# Fitting two helices to an ABC transporter domain

An arginine sits at the heart of our site, on a bacterial protein containing an ABC transporter domain. To one side lie a strand and some leucines, and to the other a loop bearing phenylalanines. Our binder is an 82-residue minibinder with two helices.

Here is the target: MINIKDLCFSYSNKPPYLLKDINLNIPEGIYLSIVGENGSCKTTLIKLILGLLKPTSGSIEVQSNSIGYVPQRLDSFNSQFPITVKEVLSCHKKSLKNININISSILETVNMKDYETRLLGMLSGGQQQRVLIARALMGNPDIIILDEPSTGVDEANQIEIYSILKKLNQVDKKTIISIEHNIDIALNNSTHILKVDNGNITLFTVDEYKNFRNNNFKLNDAI

Here is the starting binder: GLEKLYKEFKKVYEEEEKEHEKEIEELKKKYDKLKKKSDDEAKLDRQLEVAILLKENEFLLILDSIFQKMLKKFEEEEKKKQ

Every structure and binding effect we discuss comes from computation, not experiment. Each step mutates the running best, initially the starting binder.

## The centre and its flanks

We begin with V50→Y and E56→F, both in helix 2. V50 rests against the target's L50, L52 and I67, while E56 lies along target C91, H92 and R135 and hydrogen-bonds to S95. Against the target, this variant is predicted to perform far worse than the running best. Y50 trades I67 for Y69, and F56 reaches V88 but loses the hydrogen bond. Added bulk or lost polarity could be responsible, and we cannot separate the mutations.

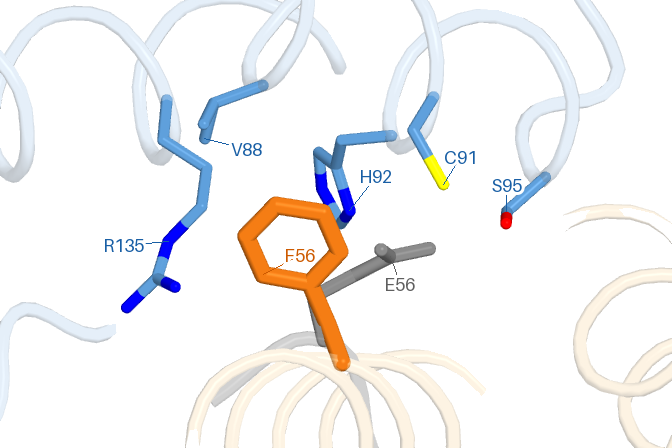
E56→F beside target V88, C91, H92, S95 and R135, with the old side chain gray, the new one orange and target residues blue. In every panel, a dashed line is a polar contact in that particular model; the text follows the consensus of the predictions, so the two can differ.

Next is F67→N, replacing a ring that lies against the target's Q80, F81 and P82. Modeling suggests that the binder loses affinity. N67 touches F77 and F81 and hydrogen-bonds to N78, but leaves Q80 and P82, and binder F9 loses P82 and I83. The hydrogen bonds probably cannot repay the lost nonpolar surface.

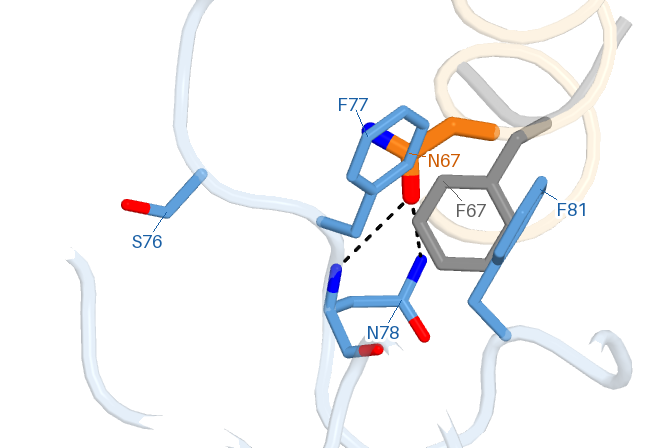
F67→N near target F77, N78 and F81, with the old binder laid onto the new pose.

E49→N shortens a side chain that hydrogen-bonds to target S66. When we assess binding, the variant is expected to bind about as strongly as the running best. N49 only grazes S66 and L96, so that bond seems dispensable.

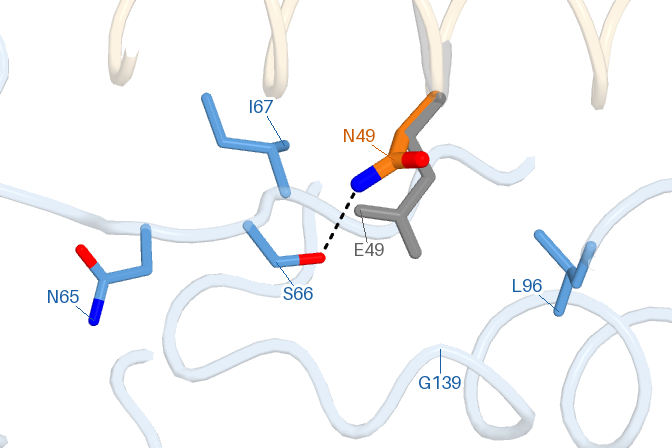
E49→N near target S66, I67 and L96.

L53→F changes a leucine nestled among the target's Y69, H92, R135 and A136. This variant is predicted to perform on par with the running best. The ring keeps those neighbours and adds G68, apparently fitting without any net benefit.

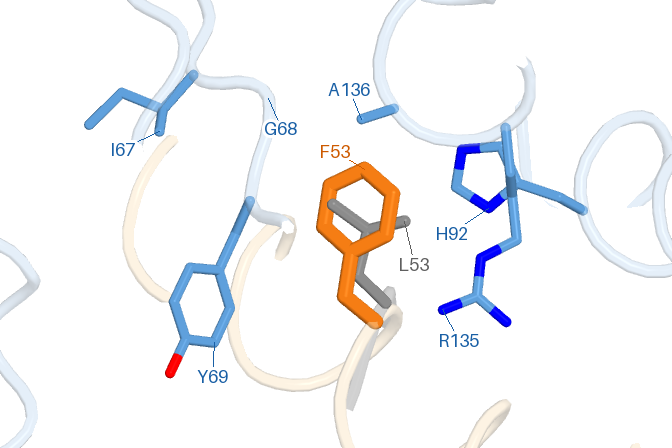
L53→F among target G68, Y69, H92, R135 and A136.

Now we pair L53→F with E17→P, where the helix 1 glutamate forms a salt bridge with target K94. Modeling suggests a large loss of affinity. No reliable bound arrangement emerges. Since F53 alone is tolerated, suspicion falls on the proline, which removes the charge and cannot donate a helical backbone hydrogen bond.

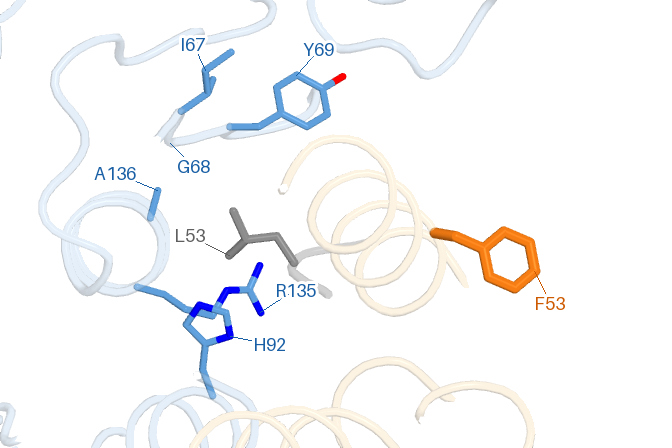
L53→F near target Y69, H92 and R135, with the variant laid onto the earlier design's pose.

Q47→R alters a residue lying against target G51. The variant is expected to bind about as strongly as the running best. Arginine makes the same contact, and its charge appears to find no partner.

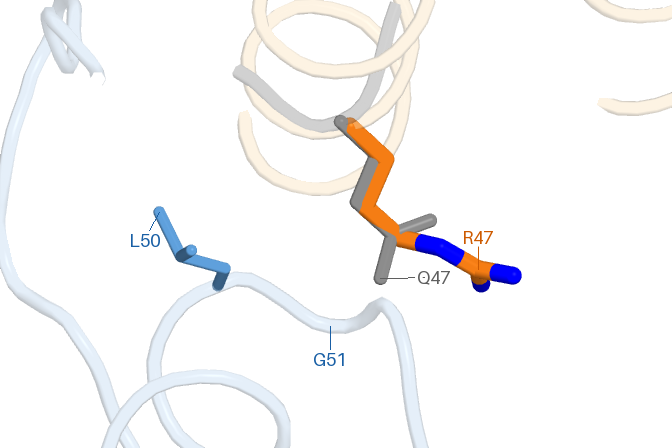
Q47→R beside target L50 and G51.

With E56→H, we revisit the glutamate that lies along target C91, H92 and R135 and bonds to S95. Against the target, this variant is predicted to perform better than the running best. H56 keeps the three neighbours, adds V88, and hydrogen-bonds to R135 and the V88 backbone. A compact ring that can both donate and accept hydrogen bonds plausibly suits this partly polar hollow. We carry H56 forward.

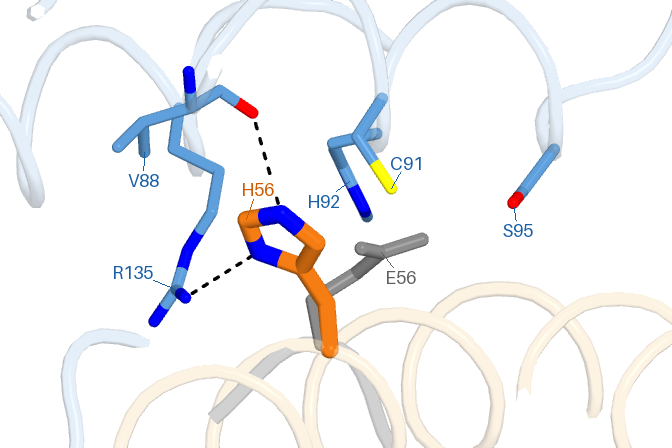
E56→H among target V88, C91, H92, S95 and R135.

Then come L53→G and H56→Y, changing the leucine beside target Y69 and A136 and the histidine we just placed against R135. In the model, the binder loses a great deal of affinity. G53 keeps only a backbone hydrogen bond to R135, while Y56 retains the V88 bond but loses the one to R135. Glycine likely leaves a cavity and loosens the helix, though tyrosine may share the blame.

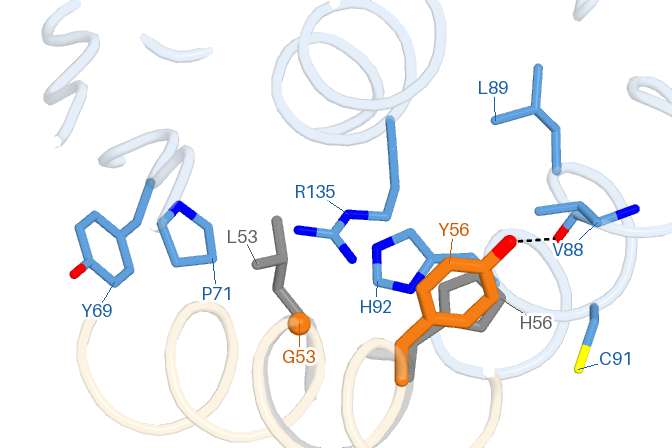
L53→G and H56→Y near target Y69, V88, H92 and R135.

## Around the phenylalanine loop

Y13→P replaces a helix 1 tyrosine resting on target I83. The variant is expected to bind far less strongly than the running best. P13 makes no lasting contact, and binder F9 loses I83 too. Proline probably distorts the helix as well as removing the ring.

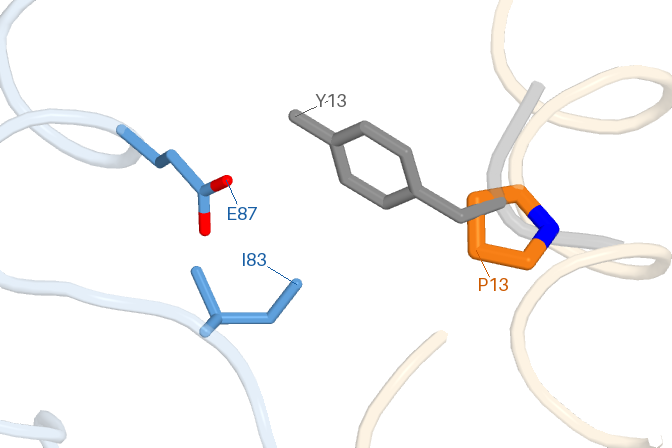
Y13→P near target I83 and E87.

D64→Q lengthens a residue that touches the target's F77 and F81 and hydrogen-bonds to the N78 backbone. Its predicted performance is on par with the running best. Glutamine preserves all of this, suggesting that the negative charge is unnecessary.

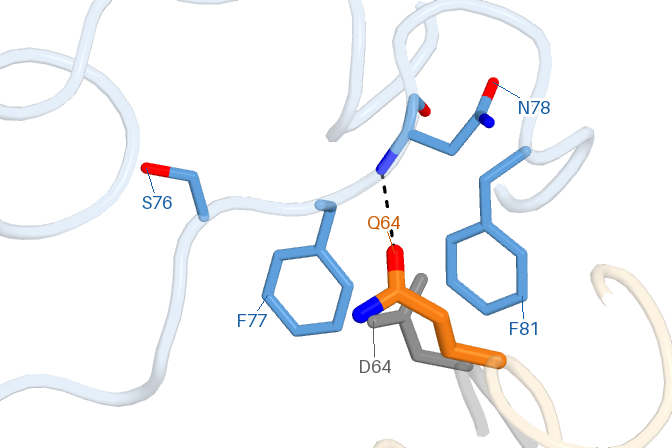
D64→Q beside target F77, N78 and F81.

Next we combine E21→L and F67→W. E21 forms a salt bridge with target K94, and F67 covers target Q80, F81 and P82. Modeling suggests that the binder gains affinity. L21 now leans against K94, and W67 meets the same loop residues with a broader ring. Helix 1 also gains contacts with target P82, E87 and C91, although H56 loses its V88 bond. More buried nonpolar surface is a plausible reason, but neither mutation is isolated. We carry both forward alongside H56.

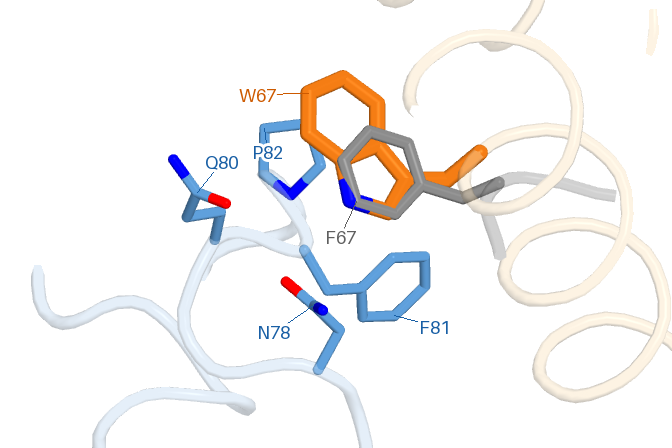
F67→W against target Q80, F81 and P82.

## The edge near target S64

A42→R and R46→I come together. A42 just brushes target S64 and N65, while R46 lies along V62, S64, N65 and I67, bonding to the V62 and S64 backbones. The variant is expected to bind about as strongly as the running best. R42 settles against S64, and I46 keeps only I67. Either those backbone bonds matter little or the new arginine compensates.

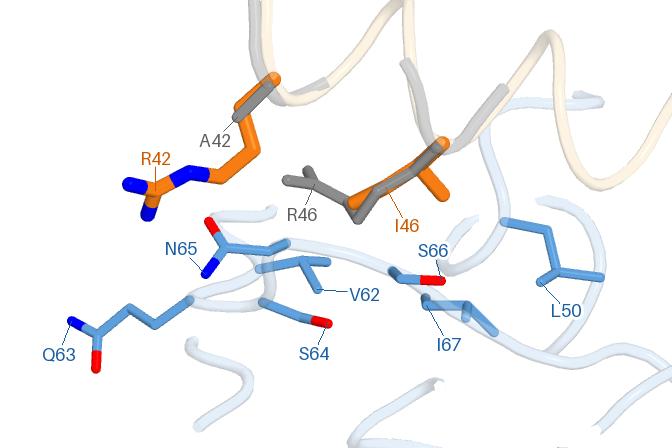
A42→R and R46→I near target V62, S64, N65 and I67.

We try A42→R again with D45→K; both old residues only skim the target near N65. The predicted performance matches the running best. R42 stays at the fringe, while K45 hydrogen-bonds to the N65 backbone. Such an exposed bond probably gains little over bonding to water.

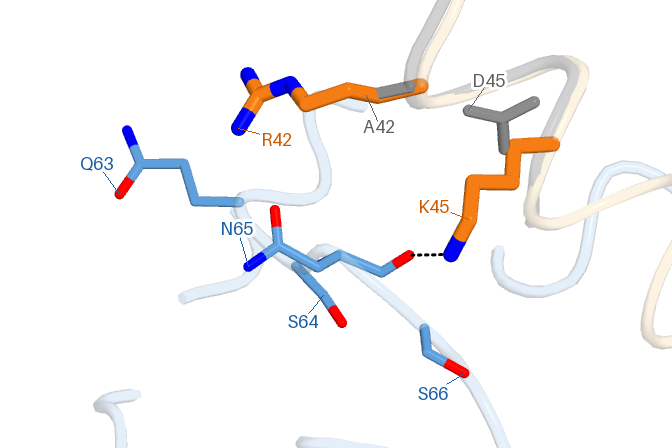
A42→R and D45→K near target Q63, S64 and N65.

## Along the length of helix 2

D64→N and Q68→K change the aspartate against target F77 and F81 and a glutamine that grazes N78. Modeling suggests that the binder retains its affinity. N64 keeps F77, leaves F81 and bonds to the S76 backbone, while K68 merely brushes S76. Again, a neutral polar residue seems adequate at 64.

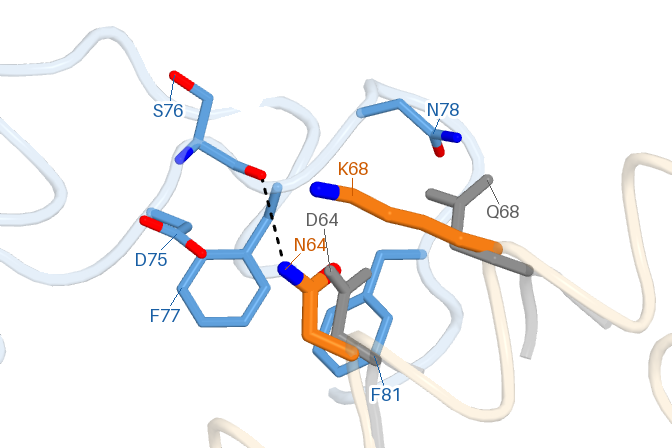
D64→N and Q68→K near target S76, F77, N78 and F81.

A42→L and L61→I alter the alanine skimming target S64 and N65 and a leucine touching target L74. The variant is expected to bind about as strongly as the running best. L42 remains peripheral and I61 still meets L74, so the interface likely changes little.

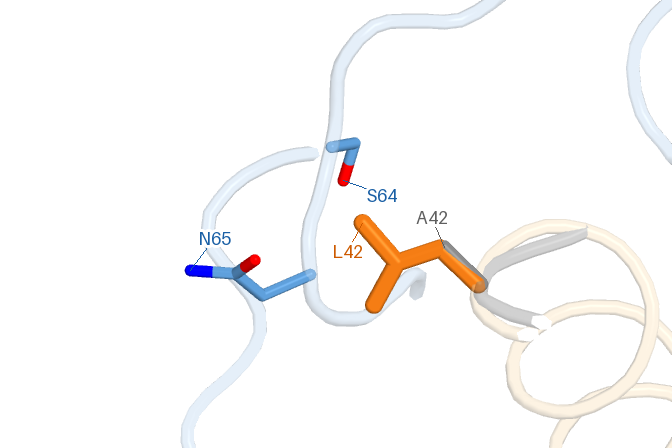
A42→L near target S64 and N65.

Now take L54→I and L71→M. L54 rests on the target's L52, Y69 and P71, and L71 hardly reaches its N78 and Q80. Against the target, the variant is predicted to perform on par with the running best. I54 gives up P71, while M71 settles against Q80. These small changes may cancel, or each may be negligible.

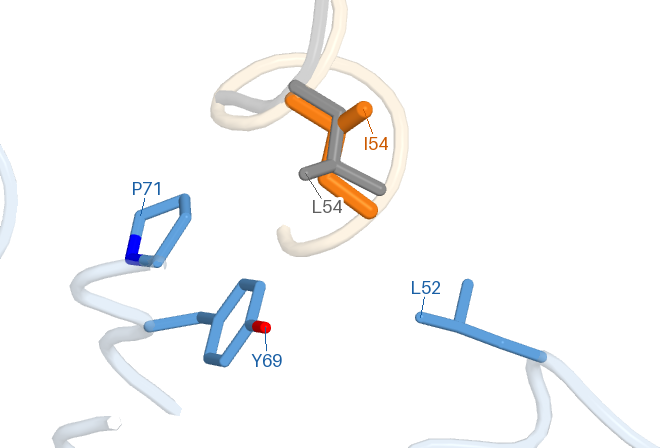
L54→I beside target L52, Y69 and P71.

N57→V and D64→L replace polar residues with nonpolar ones. N57 touches target L74 and hydrogen-bonds to R135, and D64 lies against target F77 and F81. In the model, the binder loses affinity. V57 shifts to P71 and cannot bond to R135, while L64 still meets both rings. Depriving the arginine of a partner is a plausible cause, but the leucine may contribute.

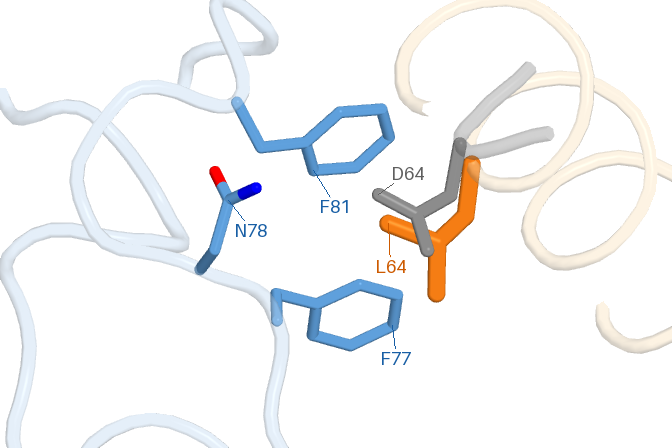
D64→L beside target F77, N78 and F81.

## What the site asks of a binder

The best design overall carries E21→L, E56→H and F67→W. It is predicted to bind better than the start, with a confidently modelled interface.

Here is its sequence: GLEKLYKEFKKVYEEEEKEHLKEIEELKKKYDKLKKKSDDEAKLDRQLEVAILLKHNEFLLILDSIWQKMLKKFEEEEKKKQ

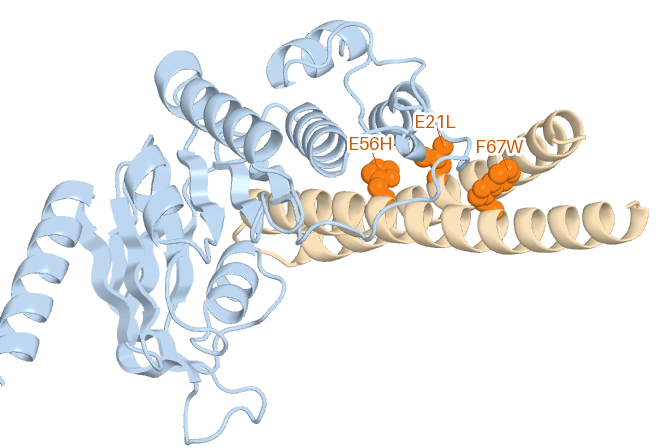
The final complex, with the target pale blue, the binder pale orange and side chains that differ from the start as orange spheres.

At the centre, the predictions favor histidine at binder position 56, the only gain we can assign to one mutation. In the final model it lies against target C91, H92 and R135, with its hydrogen bonds now going to H92 and S95, so its exact partners are uncertain. Beside it, they favor leucine or phenylalanine at 53, and keeping N57 as a partner for R135.

On the flanks, they favor a large aromatic at 67 over the target's Q80, F81 and P82, with tryptophan there and leucine at 21 supported as a pair. Binder Y13 covers target I83, while V50 and L54 provide aliphatic contact around target L52 and Y69. Position 64 accepts aspartate, asparagine or glutamine, and the changes tried at 42 and 45 to 47, and at 49, make little predicted difference.

The predictions argue against proline in helix 1 and against shrinking 67 to asparagine. They also disfavor three pairings: Y50 with F56, G53 with Y56, and V57 with L64. Overall, they favor intact helices that cover the nonpolar patches while keeping hydrogen-bonding side chains around the target's arginine.